Biochemist: How does a binder grip a surface that offers so little to hold? This site on a DUF1801 domain-containing protein from Alphaproteobacteria is mostly helical and rich in alanine, with some larger hydrophobic side chains and a few charges.

The target sequence is: MTDPASAGDALAAFLAARVRPEHRAIVLRIVADFAAVAPDVTLRMRGGTEKYIPVPVFRLTRDIAAISPSRSAVTLSFTAGASFDDPFHRLGGAGKMSRTIRITRIEDYPTAAVAHYMRQAVAADRAR

The starting binder, a nanobody, is: EVQLVESGGGLVQAGGSLRLSCVASGINANTRIMAWYRQPPGNERDWVATITSIVTVYADSVKGRFTVSRDNAKNTLYLQMNSLEPEDTATYYCWDYDKEIWGQGTLVTVSS

Co-folded model of the target and the binder:
């Protein structure tokens, strides 16, 4: 079982190594929002290669979301996003199952939409 | 109404320790997402640490020296600051994510 302090160390390393300074607040906000929506979600570091540090993944019974940084944005992907009700029309991507939301600045963080999608990610996990 | 009150700041010599408190009213601080920030004199507020139900995350500059904790009985968030350096001199604020409010701040001065 992952110790919260251990996951925090891994997240801090990810922020320092892979996330541009101007995007770090976005990552922290996503973590905070998931903790509010689903207090029992765990954060794990998954994937990666010898070249790239693994990314944060949110897990209930299964992995339900992941954070992917880039030079221009932070992307939050939802594993079951294709099944979500999307009243905010902010989900993108063309995958069979997954959908994404791309956030470029903390000032533009779409709080209501993100929380809504996170709740649906939780609901999708529990329906299995 | 939600209110946050920081205390415990003061003058301390380099290498010393302080424990800051953030007493919350109108919310249960122990189950909420909270953060510590600091504002060095003449500078912008800098993030120090965030505590959530799933992780606690520290800025690199304080990692290993600062620890966030909670006291359920007192509805209080703590920042234990050890091995203080002059660069830690700042007004320290706690912040509630949900209500997006700040406390009034508590001044920490670290002398060399």
């Amino acid at each position: 079982m992952t110790d919260p302090a251990s996951a925090g160390d891994a997240l801090a390393a990810f922020l320092a190594a892979r996330v541009r300074p101007e995007h770090r607040a976005i990552v922290l906000r996503i973590v905070a929002d998931f903790a509010a929506v689903a207090p029992d979600v765990t954060l794990r570091m998954r994937g990666g290669t010898e070249k790239y540090i693994p990314v944060p993944v949110f897990r209930l019974t299964r992995d339900i979301a992941a954070i992917s940084p880039s030079r221009s944005a932070v992307t939050l992907s939802f594993t079951a996003g294709a099944s979500f009700d999307d009243p905010f029309h902010r989900l993108g991507g063309a995958g069979k199952m997954s959908r994404t939301i791309r956030i470029t600045r903390i000032e533009d963080y779409p709080t209501a939409a993100v929380a809504h999608y996170m709740r649906q990610a939780v609901a999708a996990d529990r329906a299995r | 109404e939600v209110q946050l009150v920081e205390s415990g700041g003061g003058l301390v010599q380099a290498g010393g320790s302080l424990r800051l408190s953030c007493v919350a009213s109108g919310i249960n601080a122990n189950t909420r997402i909270m953060a510590w920030y600091r504002q060095p004199p003449g500078n912008e507020r800098d993030w120090v640490a965030t505590i959530t139900s799933i992780v606690t995350v520290y800025a690199d500059s304080v990692k290993g020296r600062f620890t966030v904790s909670r006291d359920n009985a007192k509805n209080t968030l703590y920042l234990q600051m050890n091995s203080l350096e002059p660069e830690d001199t700042a007004t320290y604020y706690c912040w509630d994510y949900d209500k997006e409010i700040w406390g009034q701040g508590t001044l920490v001065t670290v002398s060399s």

Structural biologist: Every structure and outcome here is a computed prediction, and none is a measurement. Numbering runs sequentially along each chain, with no antibody scheme. At the start, the binder's CDR2 lays Ile54, Val55 and Val57 on a largely nonpolar patch. CDR1 contributes Ile33, CDR3 contributes Tyr97 and Glu100, and in the framework, Trp47 meets target Leu28 while Lys63 pairs with target Asp9.

Biochemist: True or false: V55I weakens predicted binding.

Structural biologist: True, it is predicted to weaken. Val55 sits against target Ala7 and Gly8, and with isoleucine the binder has no reliable placement. Glycine lets a neighbour come close to the helix backbone, so there may be little room for another carbon. The starting design remains the baseline.

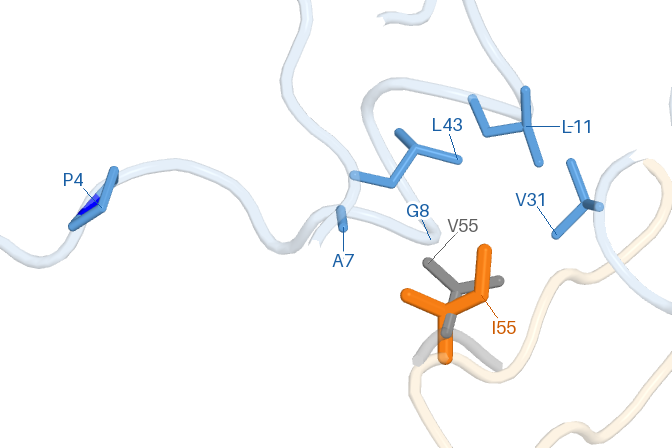
V55I is shown with the old side chain in gray, the new one in orange, and target residues including Ala7, Gly8 and Leu11 in blue. In every panel, a dashed line is a polar contact in that particular model; the discussion ignores those that don't recur across predictions.

Biochemist: So if I introduce I33V and E100L, does modelled binding go down?

Structural biologist: Yes, it drops, and neither is kept. Ile33 covers target Ala32, Ala35 and Ala36, and Glu100 forms a salt bridge with target Arg29. The mutant trims one side chain and uncharges the other, but its pose is uncertain and the effects cannot be separated.

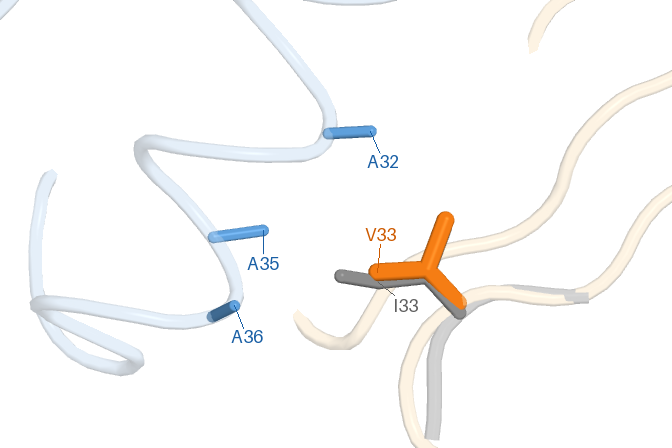
I33V is overlaid on the earlier pose beside target Ala32, Ala35 and Ala36.

Biochemist: Does Y97K retain, exceed or fall short of the baseline's predicted binding?

Structural biologist: It falls short. Tyr97 hydrogen-bonds to target Arg29 and Asp33 and rests against Arg29 and Ala32. Lysine could in principle pair with the aspartate, but no dependable pose emerges. Losing the ring and bringing a positive charge near Arg29 may both cost something.

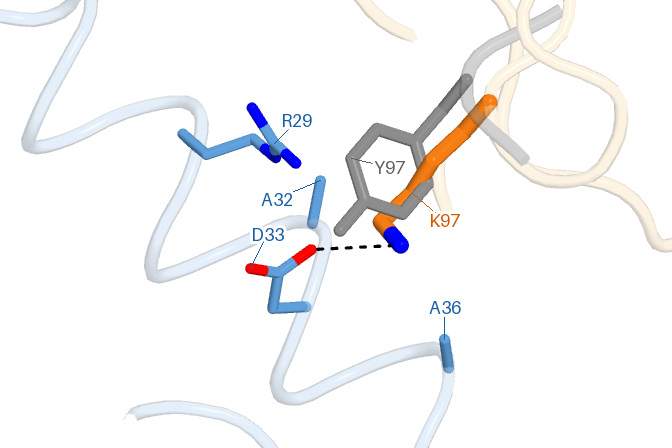
Y97K appears with target Arg29, Ala32, Asp33 and Ala36.

Biochemist: True or false: Y97S makes a weaker binder in the prediction.

Structural biologist: True, and its placement is unresolved. Serine keeps a hydroxyl, but is probably too short to reach tyrosine's partners or cover target Ala32. Taken with lysine, that suggests the ring's reach and flat surface matter.

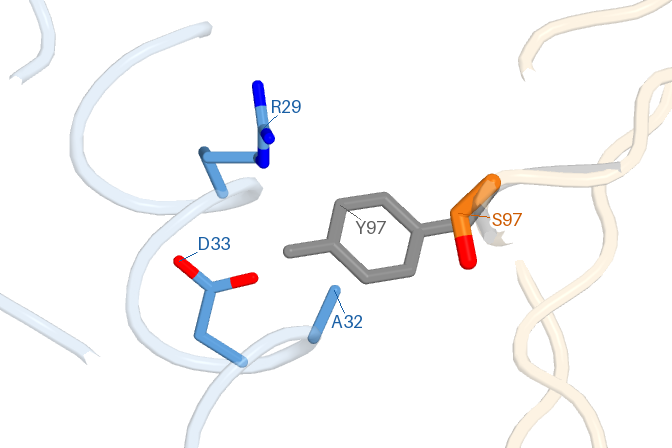
Y97S is laid onto the earlier pose near target Arg29, Ala32 and Asp33.

Biochemist: If I introduce I54L with Y97H, does expected binding go down?

Structural biologist: Yes, it drops. Ile54 nestles among target Val31, Ala35 and Val41. Leucine moves the branch point, while histidine shortens the reach of position 97. Either could spoil the fit, and there is no trustworthy pose to distinguish them.

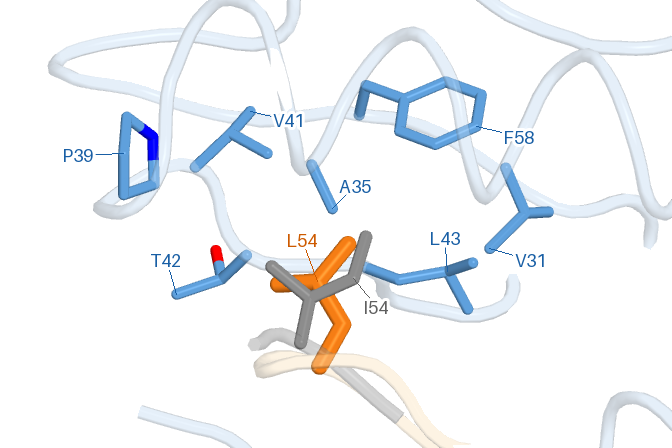
I54L is shown among target residues including Val31, Ala35, Val41 and Phe58.

Biochemist: Determine whether the mutant with V55L and V57T retains, exceeds or falls short of the baseline's computed binding.

Structural biologist: It falls short, with no settled pose. Val57 lies on target Leu11, Ala12 and Leu28, where threonine would replace a methyl with a hydroxyl in greasy surroundings. Leucine at 55 might also crowd target Ala7 and Gly8. Neither substitution can be blamed alone.

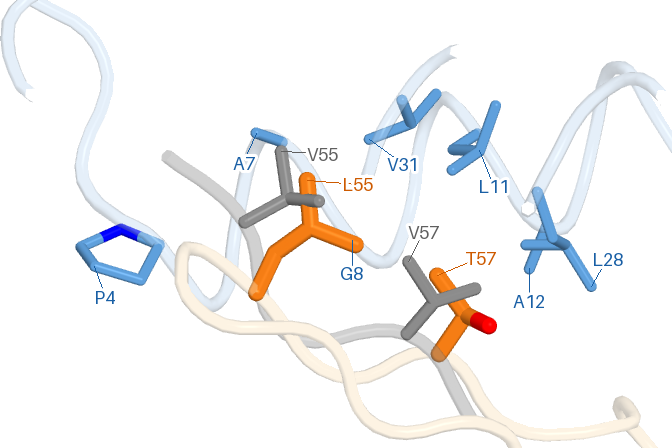
V55L and V57T appear with target residues including Ala7, Gly8, Leu11, Ala12 and Leu28.

Biochemist: True or false: T56A lowers predicted affinity.

Structural biologist: True, so the baseline is still the starting design. Thr56, in CDR2, only grazes target Pro4 and Gly8, and the mutant cannot be placed with confidence. Such faint contacts explain little, though a beta-branched side chain may help hold the local backbone in shape.

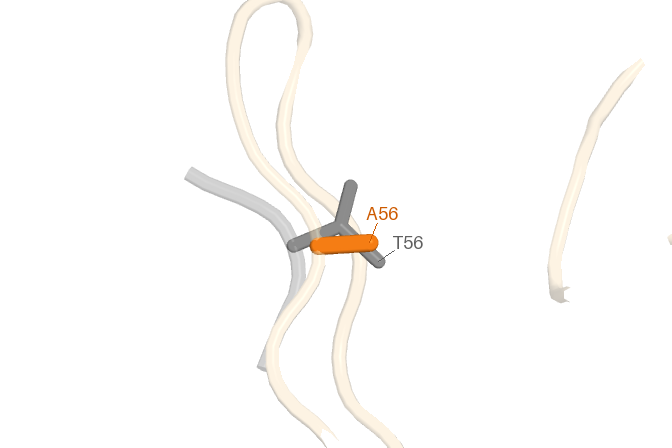
T56A is overlaid on the earlier pose, with no target residue near enough to draw.

Biochemist: So if I introduce T56I, does predicted binding go down?

Structural biologist: No, it goes up by a large margin, and this becomes the baseline. Ile56 presses against target Pro4 and makes a backbone-to-backbone hydrogen bond with it. Nearby, Val55 gains target Leu11 and Val31, and Val57 gains target Gly8. Isoleucine keeps the branching that alanine lacks and adds nonpolar surface, which plausibly seats this whole stretch more snugly.

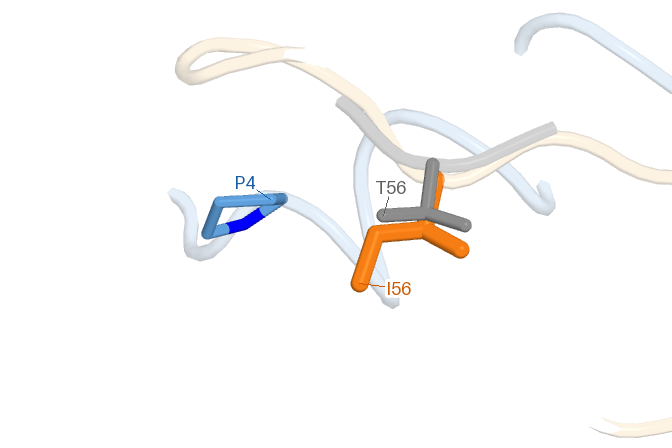
T56I is shown beside target Pro4.

Biochemist: Does E100K retain, exceed or fall short of this baseline's modelled binding?

Structural biologist: It falls far short. Glu100 has no persistent target contact in this baseline, and the mutant has no reliable pose, so I cannot point to a broken salt bridge. The glutamate does pair with target Arg29 in the starting design, however, so repulsion between lysine and that arginine is a reasonable inference.

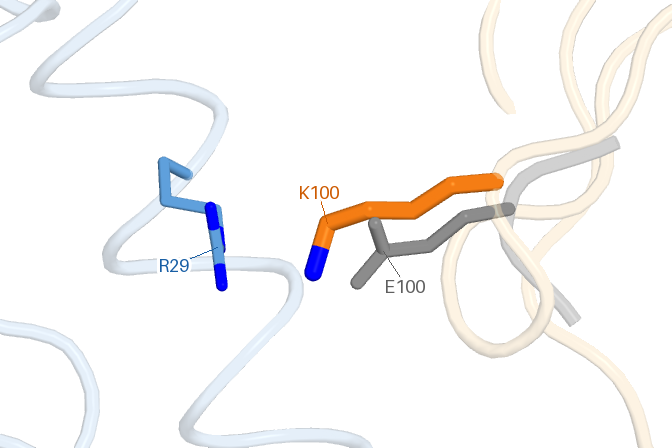
E100K is laid onto the earlier pose near target Arg29.

Biochemist: True or false: T31I together with S53M weakens computed binding.

Structural biologist: False, it is predicted to strengthen, and both join the baseline. In CDR2, Ser53 hydrogen-bonds to the backbone of target Pro39, whereas Met53 lies against Pro39 and Ala35. Position 31, in CDR1, makes no lasting contact before or after. Elsewhere, Lys63 regains its salt bridge to target Asp9, while Ile54 loses target Phe58 and Val55 loses target Gly8 and Leu11. Methionine's nonpolar contact is a tempting explanation, but no mutant isolates it.

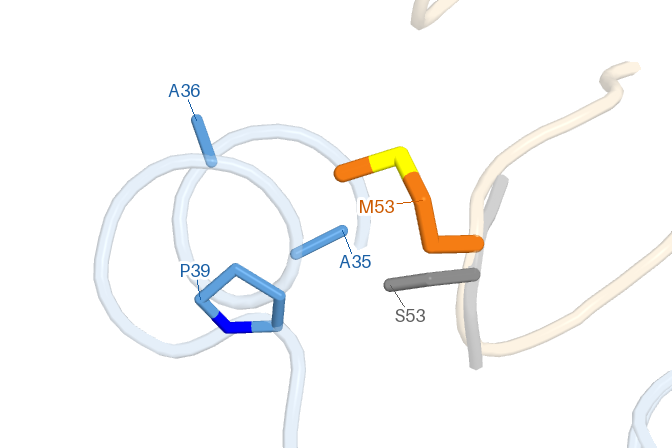
S53M appears with target Ala35, Ala36 and Pro39.

Biochemist: If I introduce Y58W, does expected binding go down?

Structural biologist: Yes, it drops sharply, so Tyr58 stays. This CDR2 residue only brushes target Ala12, and tryptophan does the same. The contacts do not explain the loss, although the larger ring might disturb the binder's own packing.

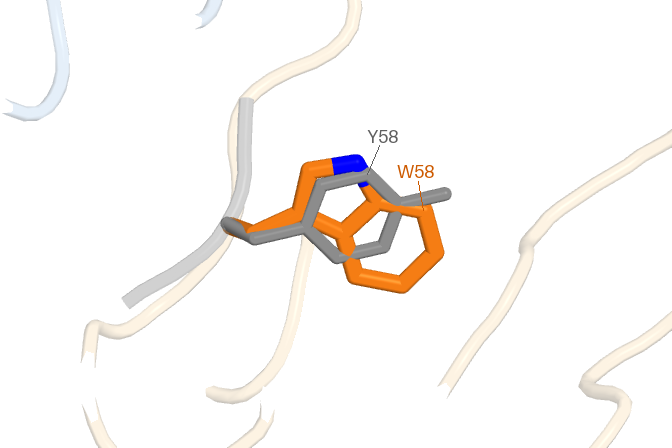
Y58W is shown with no target residue close enough to draw.

Biochemist: Determine whether I33N retains, exceeds or falls short of the baseline's predicted binding.

Structural biologist: It exceeds it and becomes the baseline. Ile33 leans on target Ala32, Ala35 and Ala36, while Asn33 merely skims them. Meanwhile, Thr52 gains target Ala32, Ile54 recovers target Phe58 and Glu100 settles against target Arg29, though Met53 loses target Ala35. Less bulk at 33 may let the surrounding residues fit the target better.

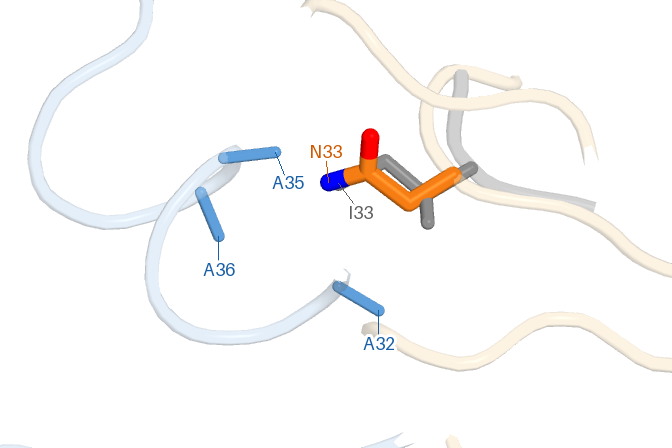
I33N is shown facing target Ala32, Ala35 and Ala36.

Biochemist: True or false: Y58V with Y97R gives weaker modelled binding.

Structural biologist: True, much weaker, and no convincing pose remains. In the baseline, Tyr58 hardly reaches target Ala12, while Tyr97 rests on target Arg29 and Ala32. Arginine beside arginine could be repulsive, echoing Y97K. But position 58 is also sensitive despite its faint contact, so either substitution may be responsible.

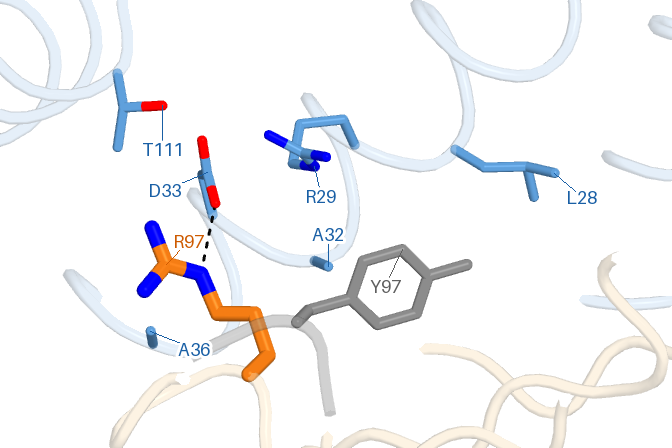
Y97R appears with target residues including Arg29, Ala32 and Asp33.

Biochemist: So if I introduce N33R, does predicted binding go down?

Structural biologist: Yes, it drops steeply. Asn33 sits lightly over target Ala32, Ala35 and Ala36, and with arginine the placement becomes uncertain. A long, charged side chain probably has trouble fitting against that alanine face.

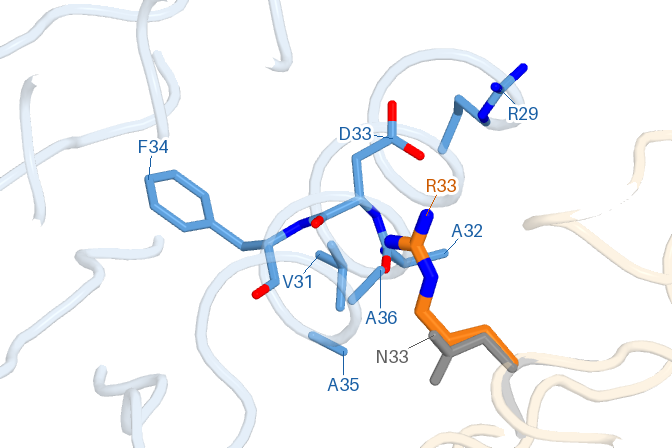
N33R is overlaid on the earlier pose near target residues including Ala32, Asp33, Ala35 and Ala36.

Biochemist: Does N33S retain, exceed or fall short of the baseline's computed binding?

Structural biologist: It roughly retains it, and the baseline keeps Asn33. In place of asparagine's light touch, serine contacts target Ala32 and hydrogen-bonds to its backbone. Thr52 also gains target Ala35, and Val55 gains target Val31. These additions bring no clear advantage, suggesting that either small polar residue suits the position.

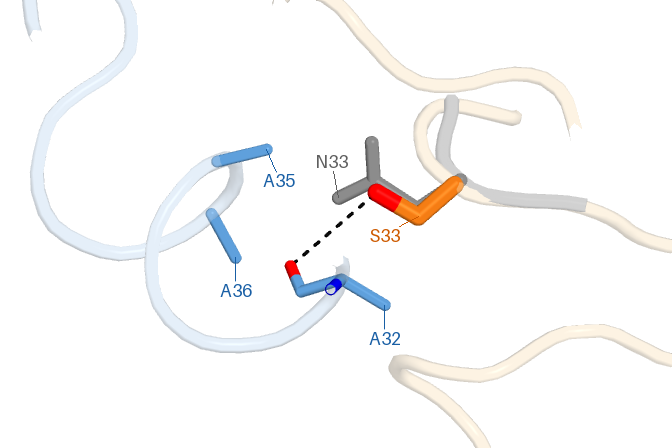
N33S is shown with target Ala32, Ala35 and Ala36.

Biochemist: True or false: R32I weakens predicted binding.

Structural biologist: False; it barely shifts, and the baseline stands. The binder's Arg32, in CDR1, just brushes target Ala35, Ala36 and Pro39. Isoleucine makes no consistent contact, while Val55 picks up target Val31. The arginine seems to contribute little to the interface.

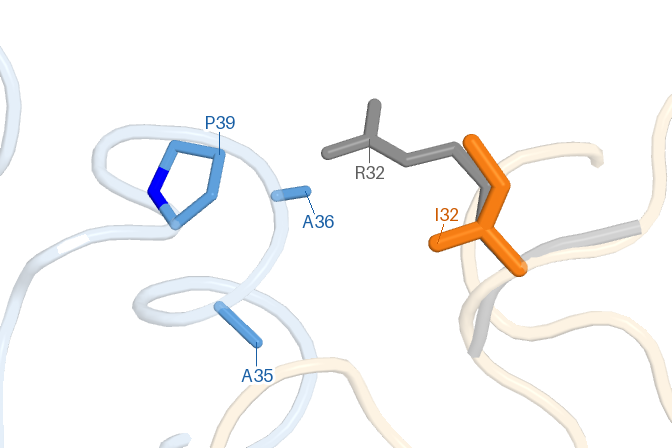
R32I appears with target Ala35, Ala36 and Pro39.

Biochemist: Which design comes out best overall?

Structural biologist: The one carrying T31I, I33N, S53M and T56I. Its predicted binding is far better than the starting design's, and its interface is modelled with confidence.

Its sequence is: EVQLVESGGGLVQAGGSLRLSCVASGINANIRNMAWYRQPPGNERDWVATITMIVIVYADSVKGRFTVSRDNAKNTLYLQMNSLEPEDTATYYCWDYDKEIWGQGTLVTVSS

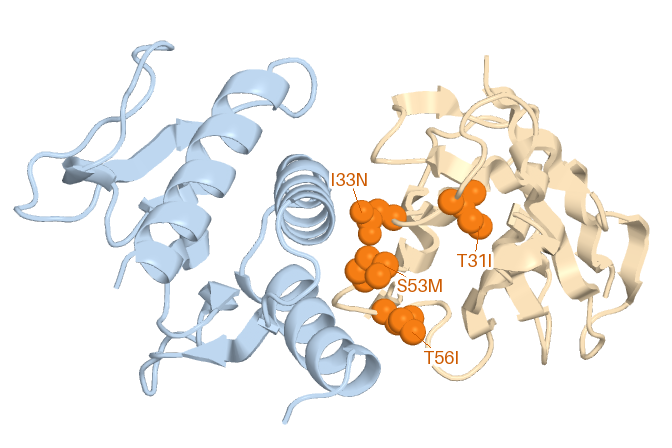
The whole final complex shows the target in pale blue and the binder in pale orange, with the side chains from T31I, I33N, S53M and T56I as orange spheres.

Biochemist: What does this target want from a binder?

Structural biologist: The predictions favor a nonpolar, largely beta-branched CDR2. Ile54 meets target Val31, Ala35, Val41 and Phe58, and Val55 meets target Ala7 and Leu43. Ile56 engages target Pro4 through both packing and a backbone hydrogen bond, and Val57 covers target Gly8, Leu11 and Ala12. The patch extends through Thr52 on target Ala32, Met53 on target Pro39, and Trp47 on target Leu15 and Leu28.

Around it, they favor tyrosine at 97 against target Arg29 and Ala32, and a small polar residue, asparagine or serine, at 33. Complementary charges complete the interface, with Glu100 pairing with target Arg29 and Lys63 with target Asp9.

They disfavor positive charge at binder positions 33, 97 and 100, as well as serine at 97, alanine at 56 and extra bulk at 55 or 58. Even on this nonpolar surface, a larger hydrophobic side chain is expected to help only where its shape fits.